# Fitting an antibody to a helix and loop on a plant O-methyltransferase

How does a protein hold a surface that mixes greasy side chains, charges and exposed backbone? Covering hydrocarbon is generally favorable, but every polar group that loses its water needs a new partner. That was the problem posed by this site on the dimerisation domain-containing protein of a rosid plant O-methyltransferase. The binder was an antibody Fv, and all its structures and outcomes were computed, with nothing measured.

Target sequence: MGSDQLEVIVDLKRPKQEESFCYAVQLLSTNILIKSLQATIELGIFDIIAKAGEGAKLSALEIVAQLPTNNLDAVVMVDRILRMLAGHSVLTCSVVADNQRVYSHNNVSKCFVTHEDGVSLGSLISLLDDKVYSDSWGRKCGWRHV

Starting antibody: VH: QVQLVQSGAEVKKPGESVKVSCKASGYIFIYSNTHWVRQAPGQGLEWMGWIYPKYGKTQYNEKFKGRVTITADKSTSTAYMELSSLRSEDTAVYYCARINILSAYWGQGTTVTVSS VL: DIQMTQSPSSLSASVGDRVTITCKASQNIDYALAWYQQKPGKAPKLLISSATLLQSGVPSRFSGSGSGTDFTLTISSLQPEDFATYFCQQLYDYPYTFGQGTKVEIK

Co-folded model of the target and the binder:
């Protein structure tokens, strides 16, 4: 298990002194993005969107209607997670009637869909997110499982 | 399109066990809870438990503790409910369902008759 | 366990009547309430989720209201096909208990 993807993210050009604070904040934001992506994969949201058909666009409400949740706040939380992923071009967000957000696959998010052999890029992320690494970040974030 | 198809009616004697199957289609079985609910003749509905098939995690109604076992076969998208040490009071229609705060889809029900 | 108490246990009404069924929880369940219709020999059918959210394909004469402990299912203009038993279910905490049911008979 390596941290090669984290090292690539951290290995950005080095800023001046004032820019060091912005770079440190950027590093913290990367962890939130990764945890958001992991939650989306573990809930099966990418597979749910794929099952709905090529080009399907689903709202957070339509997605959560299939998830194991008894809390309507999950709709808001899933919407926030998917909106953040869309803001980083991990999937596509579009707005339909009544300013409703809907989410659809792009070329990046399709990589996280489970193939017929049960293998996906999500399996690799789980291997990279081992116990030691996860425990350190989990204590700081505290938002596992929507 | 969402469909839950259950196994056929069973006639059992007190002390026996019954295992009811529930085959899911039209959605991704492993990412949703499958619930079991029963209804005795002329009575209301009684929640028995659920399984989340991805991890095999279960939750049971304490009323049935020790007698109910809920399992799933991910390869066939099929959930199972086994009730042991049957009594005449266990005579009911047993339903599987995909239930959450926003939606519910039910199987057709399986009649289990326990006769003394 | 959270007790769900429905009122009335049964009622008779004419086609076109406004019908109101109540469900009271023994503790605050926020909005975590579903309404079901069940006809003889059939599985329950979800009408309303999250106390107020009408399900796709359910006629608009059905509506749900309330939060916390007091919930209401309303049929604004009763139709002959609405002869059934109606159940509420809470999804707030285990076990996910149901109300005892309300049988609606059409005169």
């Amino acid at each position: 298990m390596g941290s090669d993807q984290l090292e690539v993210i951290v290995d950005l050009k080095r800023p001046k002194q004032e820019e060091s604070f912005c770079y440190a904040v950027q590093l913290l934001s990367t962890n939130i993005l990764i945890k958001s992506l992991q939650a989306t994969i573990e809930l099966g949201i990418f597979d749910i969107i794929a099952k709905a058909g090529e080009g399907a666009k689903l709202s957070a409400l339509e997605i959560v209607a299939q998830l194991p949740t008894n809390n309507l706040d999950a709709v808001v939380m899933v919407d926030r997670i998917l909106r953040m992923l869309a803001g980083h071009s991990v999937l596509t967000c579009s707005v339909v009637a009544d300013n409703q957000r809907v989410y659809s696959h792009n070329n990046v998010s399709k990589c996280f869909v489970t193939h017929e052999d049960g293998v996906s890029l999500g399996s690799l992320i789980s291997l990279l997110d081992d116990k030691v690494y996860s425990d350190s970040w989990g204590r700081k974030c505290g938002w596992r499982h929507v | 399109q969402v469909q839950l198809v259950q196994s056929g009616a069973e006639v059992k004697k007190p002390g026996e066990s019954v295992k009811v199957s529930c085959k899911a289609s039209g959605y991704i079985f492993i990412y949703s809870n499958t619930h079991w609910v029963r209804q005795a003749p002329g009575q209301g509905l009684e929640w028995m438990g659920w399984i989340y098939p991805k991890y095999g995690k279960t939750q049971y109604n304490e009323k049935f503790k020790g007698r109910v076992t809920i399992t799933a076969d991910k390869s066939t998208s099929t959930a199972y409910m086994e009730l042991s040490s049957l009594r005449s009071e266990d005579t009911a229609v047993y339903y599987c369902a995909r239930i959450n705060i926003l939606s519910a889809y039910w199987g057709q029900g399986t009649t289990v008759t326990v006769s003394s | 366990d959270i007790q769900m108490t429905q009122s009335p246990s049964s009622l008779s009404a004419s086609v076109g009547d406004r019908v109101t069924i109540t469900c009271k929880a023994s503790q605050n369940i926020d909005y975590a309430l579903a309404w079901y219709q069940q006809k003889p020999g059939k599985a329950p059918k979800l009408l309303i989720s999250s106390a107020t959210l009408l399900q796709s394909g359910v006629p608009s004469r059905f509506s749900g209201s309330g939060s916390g402990t007091d919930f209401t299912l309303t049929i604004s203009s009763l139709q002959p096909e609405d002869f059934a038993t109606y159940f509420c279910q809470q999804l707030y905490d285990y076990p996910y208990t149901f109300g005892q049911g309300t049988k609606v008979e059409i005169k």

Numbering runs sequentially along each chain. At the start, heavy-chain CDR-H3 lay against the target's helix at Val64 to Gln66 and the following loop, Leu67 to Leu72. CDR-H1 reached the target's Asp47, while the light chain met its Asn70 and Leu72. Each step was compared with the best design up to that point, which we will call the reference.

## 1. Heavy-chain Asn33→Asp

We began with heavy-chain Asn33→Asp, which tightened the predicted grip and became the reference. In CDR-H1, the asparagine had only rested on the target's Pro68. Aspartate kept that contact, formed a salt bridge with the target's Arg144, and both hydrogen-bonded to and packed against its His145. Heavy-chain Trp50 and Tyr52 also settled onto that histidine, and light-chain Leu91 reached the target's Asn70. Adding a negative charge with almost no change in shape seems to have recruited this basic patch.

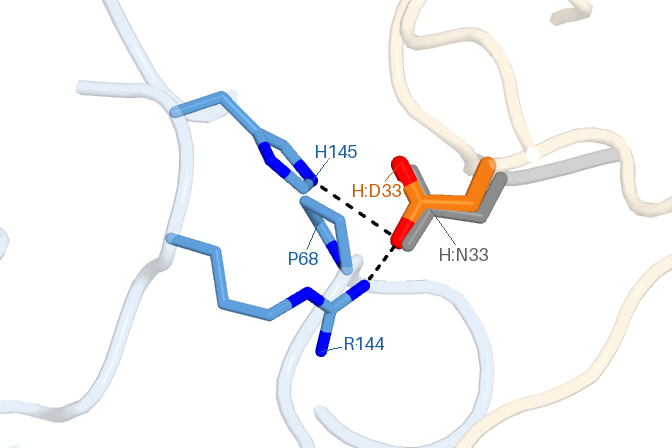
Heavy-chain Asn33→Asp beside the target's Pro68, Arg144 and His145, with the old side chain gray, the new one orange and target residues blue. Dashes in these pictures mark polar contacts in a single prediction; the discussion ignores those that don't recur across predictions.

## 2. Light-chain Tyr31→Lys

With light-chain Tyr31→Lys in place, the binder was predicted to match the reference, which stayed unchanged. This CDR-L1 tyrosine had touched the target's Leu72 in the starting design, but by now it made no steady contact, and neither did lysine. There was apparently little to gain or lose.

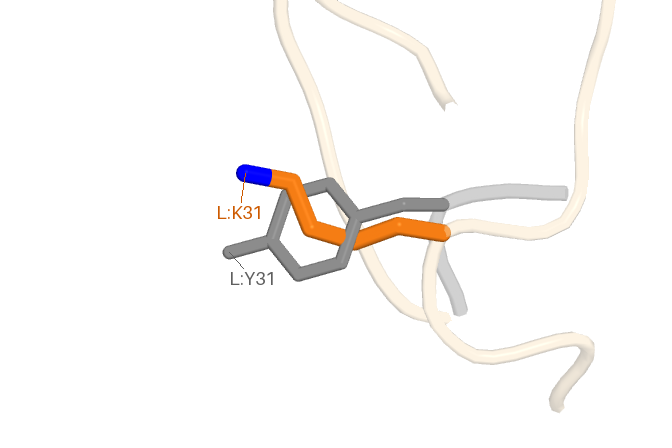
Light-chain Tyr31→Lys, with no target residue near enough to be drawn.

## 3. Heavy-chain Tyr52→Phe

For heavy-chain Tyr52→Phe, predicted affinity fell sharply, and the mutation was dropped. The CDR-H2 tyrosine had lain against the target's Pro68 and His145, whereas the variant could not be placed reliably on the target. Only a hydroxyl had been removed, and it had shown no hydrogen bond to the target, so the contacts did not explain the loss.

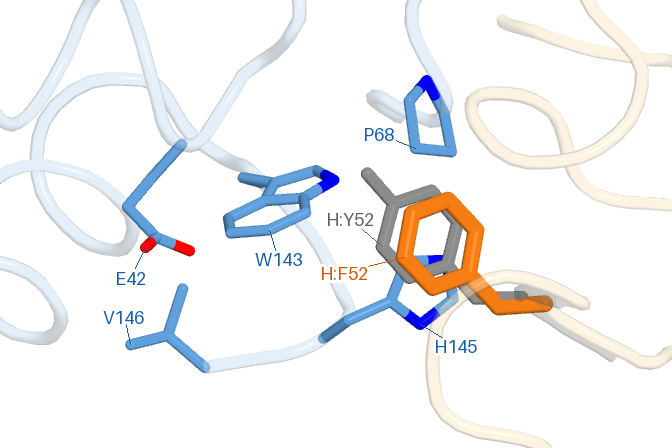
Heavy-chain Tyr52→Phe near the target's Glu42, Pro68, Trp143, His145 and Val146.

## 4. Heavy-chain Asn100→Thr

In the heavy-chain Asn100→Thr variant, the modelled interaction was greatly weakened, so asparagine stayed. From CDR-H3, it had hydrogen-bonded to the target's backbone at Val64, Ala65 and Leu67 while packing against Ala65. Threonine gave no trustworthy binding geometry.

Consider the end of a helix, where backbone carbonyls run out of partners. An amide can reach in and satisfy them. Threonine is shorter and branched, and its single hydroxyl probably could not rebuild that network.

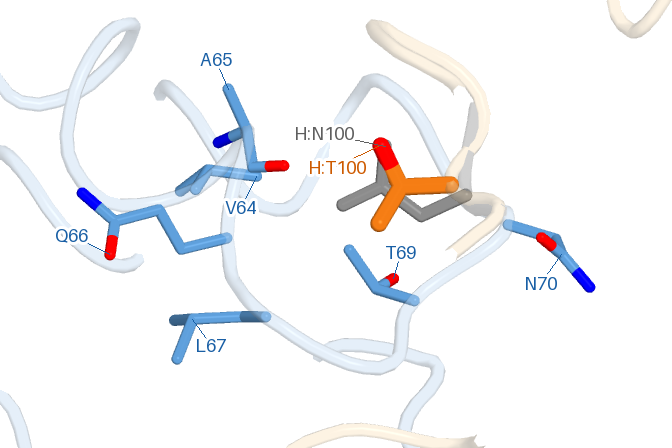
Heavy-chain Asn100→Thr, laid onto the earlier design's pose, with the target's Val64, Ala65, Gln66, Leu67, Thr69 and Asn70.

## 5. Heavy-chain Ile101→Val

Heavy-chain Ile101→Val was predicted to enhance affinity and was carried forward. Both side chains packed against the target's Asn70 and Leu72, but the backbone hydrogen bond from this CDR-H3 position moved from the target's Thr69 to its Asn70. Shedding one carbon may have let the two loops sit together more comfortably. The gain came even though heavy-chain Lys54 lost a salt bridge to the target's Glu42.

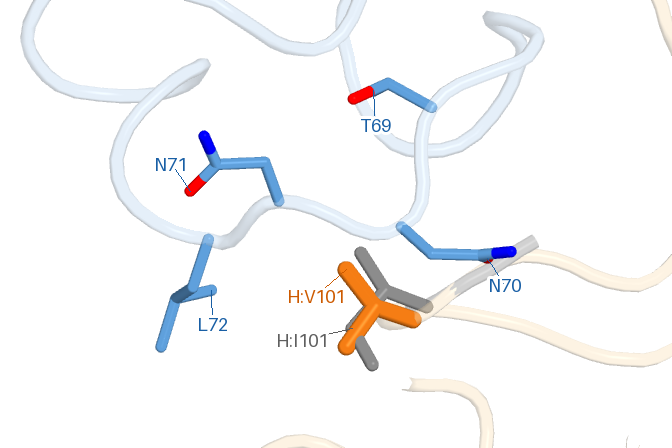
Heavy-chain Ile101→Val beside the target's Thr69, Asn70, Asn71 and Leu72.

## 6. Heavy-chain Leu102→Phe

Next door, heavy-chain Leu102→Phe firmed up the computed hold on the target and gave us a new reference. Leucine had touched the target's Val64, Ala65 and Leu72. Phenylalanine kept these and extended to Leu61 and Val75, so the broader ring plausibly covered more of this hydrophobic patch.

The light-chain contacts shifted too. Light-chain Asp30 and Tyr31 met the target's Leu72, and light-chain Leu53 met its Leu61. Meanwhile, light-chain Ser50 and Leu91 lost their packing on the target's Leu72 and Asn70, respectively.

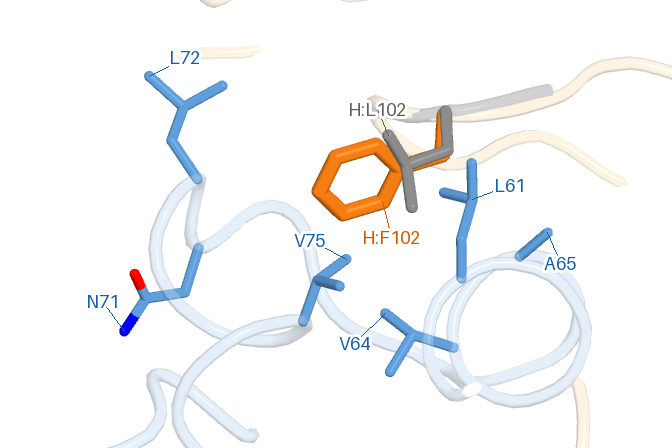
Heavy-chain Leu102→Phe among the target's Leu61, Val64, Ala65, Asn71, Leu72 and Val75.

## 7. Heavy-chain Asp33→Leu

Carrying heavy-chain Asp33→Leu, the binder was predicted to fall far short of the reference, and aspartate was retained. It had been packing on the target's Pro68 and pairing with its Arg144, while the leucine variant had no dependable docked arrangement. Leucine branches much as aspartate does but offers neither charge nor hydrogen bonds, which likely made it a poor neighbor for arginine.

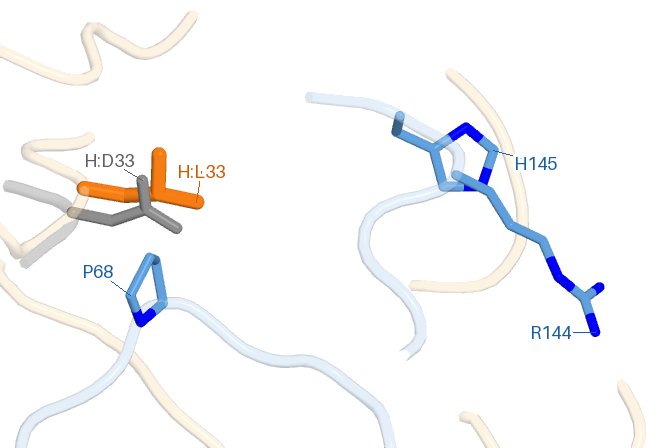
Heavy-chain Asp33→Leu beside the target's Pro68, Arg144 and His145.

## 8. Light-chain Ser50→Val

After light-chain Ser50→Val, predicted affinity stayed about level, and the reference stood. In CDR-L2, serine only grazed the target's Leu72, and so did valine. A greasier side chain presumably helps only if it comes close enough to bury something.

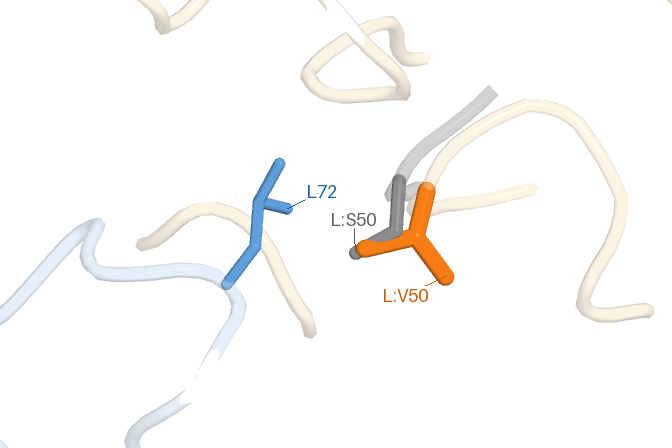
Light-chain Ser50→Val near the target's Leu72.

## 9. Heavy-chain Asp33→Trp

The heavy-chain Asp33→Trp variant had a much weaker predicted interaction and was set aside. No convincing complex emerged to replace the one in which aspartate met the target's Pro68 and Arg144. The indole removed the charge and may also have crowded the site. Taken together, the variants here suggested a need for a small polar residue: asparagine was workable, aspartate was better, and both hydrophobic replacements fared badly.

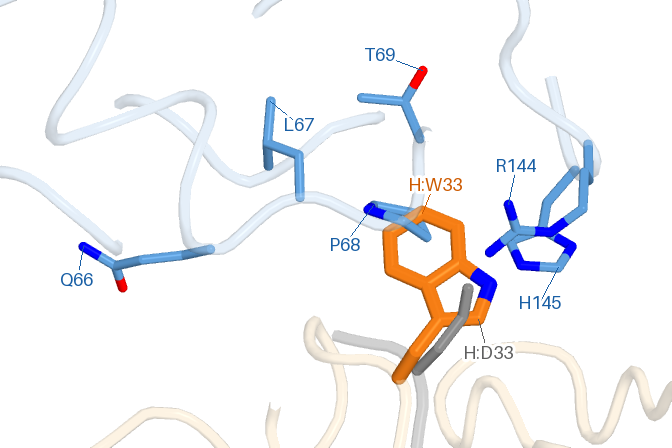
Heavy-chain Asp33→Trp, laid onto the earlier design's pose, with the target's Gln66, Leu67, Pro68, Thr69, Arg144 and His145.

## 10. Heavy-chain Ile99→Met/light-chain Tyr31→Lys

The pair heavy-chain Ile99→Met/light-chain Tyr31→Lys was predicted to raise affinity, and both mutations entered the reference. Neither isoleucine nor methionine at this CDR-H3 position had a steady target contact. The lysine packed against the target's Leu72, as the tyrosine had since step 6, and light-chain Leu91 regained the target's Asn70.

Which mutation mattered? We could not tell. The lysine had been neutral in step 2, but in a different background, and the methionine was never tried alone. The small contact changes left the gain largely unexplained.

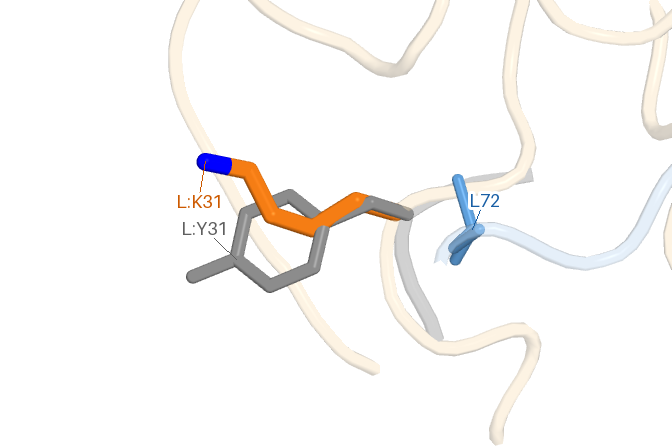
The light-chain Tyr31→Lys mutation near the target's Leu72.

## 11. Heavy-chain Val101→Phe/Phe102→Leu

Heavy-chain Val101→Phe/Phe102→Leu loosened the predicted grip considerably, and neither mutation was kept. In effect, the ring moved one place along CDR-H3. At heavy-chain position 101, it packed on the target's Asn70, Asn71 and Leu72, but valine's backbone hydrogen bond to Asn70 was gone. Heavy-chain Leu102 held the target's Leu61, Val64 and Ala65 while giving up Leu72 and Val75. Light-chain Lys31 also lost the target's Leu72.

Steps 5 and 6 had favored a smaller residue followed by a larger one. This pair reversed both trends, so either mutation or both could have contributed.

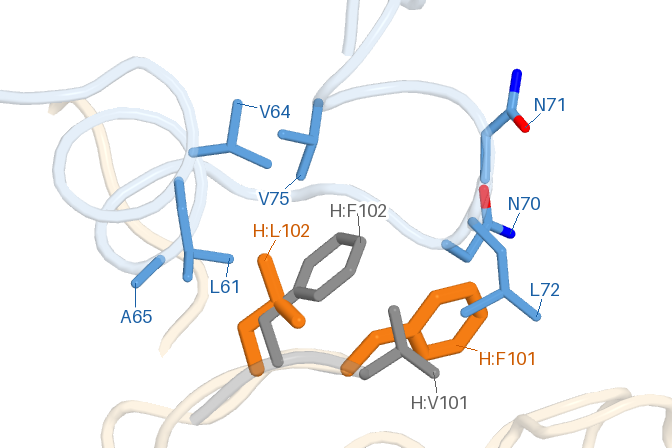
Heavy-chain Val101→Phe/Phe102→Leu with the target's Leu61, Val64, Ala65, Asn70, Asn71, Leu72 and Val75.

## 12. Light-chain Ala32→Gly

With light-chain Ala32→Gly, the binder was expected to bind about as well as the reference, so alanine remained. Both residues merely brushed the target's Leu72 from CDR-L1, suggesting that the methyl group contributed little.

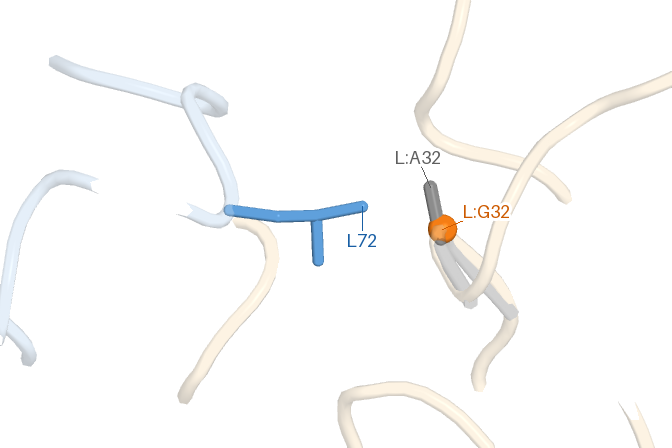
Light-chain Ala32→Gly near the target's Leu72.

## 13. Light-chain Tyr96→Phe

Computed affinity hardly moved with light-chain Tyr96→Phe, which was not adopted. The CDR-L3 tyrosine had hydrogen-bonded to the target's Asn70, and phenylalanine made only glancing contact there. That bond seemed dispensable, perhaps because water could replace it. Compare step 3, where the same substitution was costly without any such bond to lose: a visible hydrogen bond was a poor guide to a hydroxyl's importance.

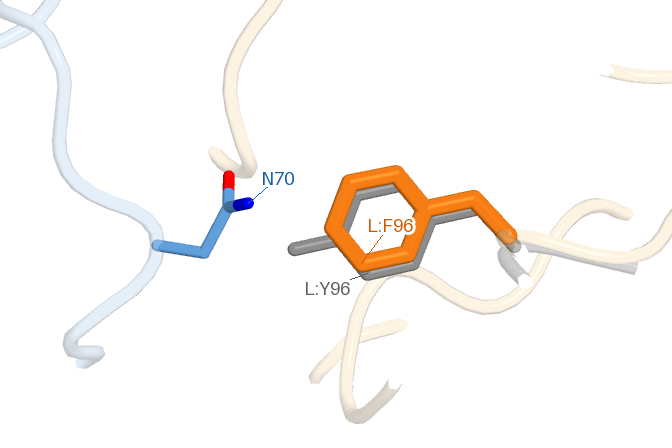
Light-chain Tyr96→Phe beside the target's Asn70.

## 14. Heavy-chain Tyr55→Lys

In the heavy-chain Tyr55→Lys variant, the predicted interaction was preserved, and the reference was left as it was. The CDR-H2 tyrosine had hydrogen-bonded to the target's Glu42 and packed on its His145. Lysine exchanged both for a salt bridge to Glu42, apparently an even trade.

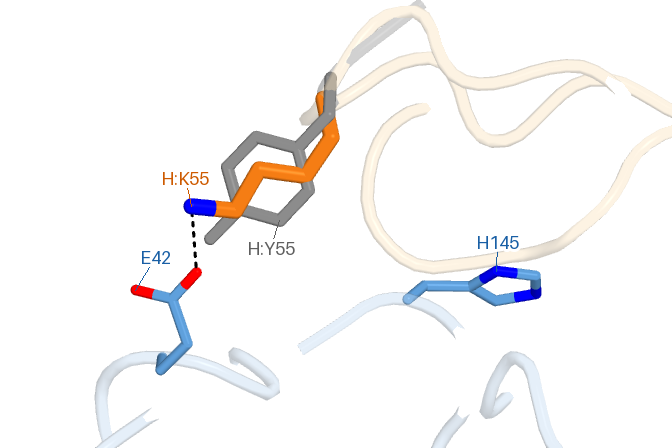
Heavy-chain Tyr55→Lys with the target's Glu42 and His145.

## The resulting design

The best design came from step 10. It carried heavy-chain Asn33→Asp/Ile99→Met/Ile101→Val/Leu102→Phe and light-chain Tyr31→Lys. It was predicted to bind far better than the starting antibody, with a confidently modelled interface.

Final antibody: VH: QVQLVQSGAEVKKPGESVKVSCKASGYIFIYSDTHWVRQAPGQGLEWMGWIYPKYGKTQYNEKFKGRVTITADKSTSTAYMELSSLRSEDTAVYYCARMNVFSAYWGQGTTVTVSS VL: DIQMTQSPSSLSASVGDRVTITCKASQNIDKALAWYQQKPGKAPKLLISSATLLQSGVPSRFSGSGSGTDFTLTISSLQPEDFATYFCQQLYDYPYTFGQGTKVEIK

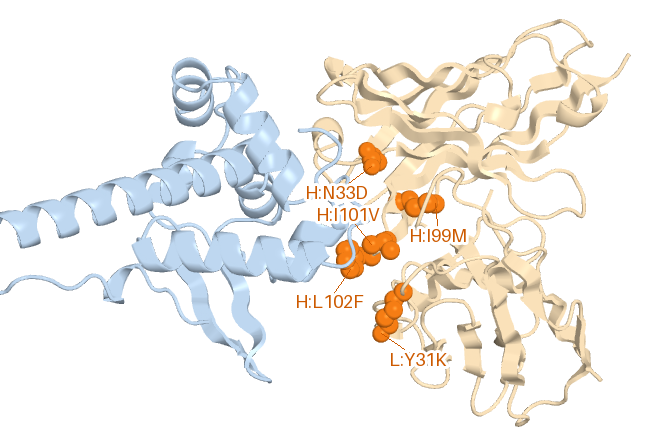
The whole final complex, with the target pale blue, the binder pale orange and the side chains that differ from the start as orange spheres.

## What this target wants

The predictions favored an interface carried mainly by the heavy chain. In CDR-H3, that meant asparagine at 100 for the backbone at the target's helix end, a compact valine at 101 against its Asn70 loop, and phenylalanine at 102 over its Leu61, Val64, Ala65, Leu72 and Val75. They also favored aspartate at heavy-chain 33, facing the target's Arg144 and His145, with tyrosine at heavy-chain 52 alongside. Heavy-chain Ile28 and Tyr31 contacted the target around Asp47 in both the starting and final designs, but were never varied.

Light-chain positions 31, 32, 50 and 96 and heavy-chain 55 tolerated the single mutations tried. What the predictions argued against, all in the heavy chain, was a hydrophobic residue at 33, losing the hydroxyl at 52, replacing the amide at 100 with threonine, and moving the aromatic ring from 102 to 101.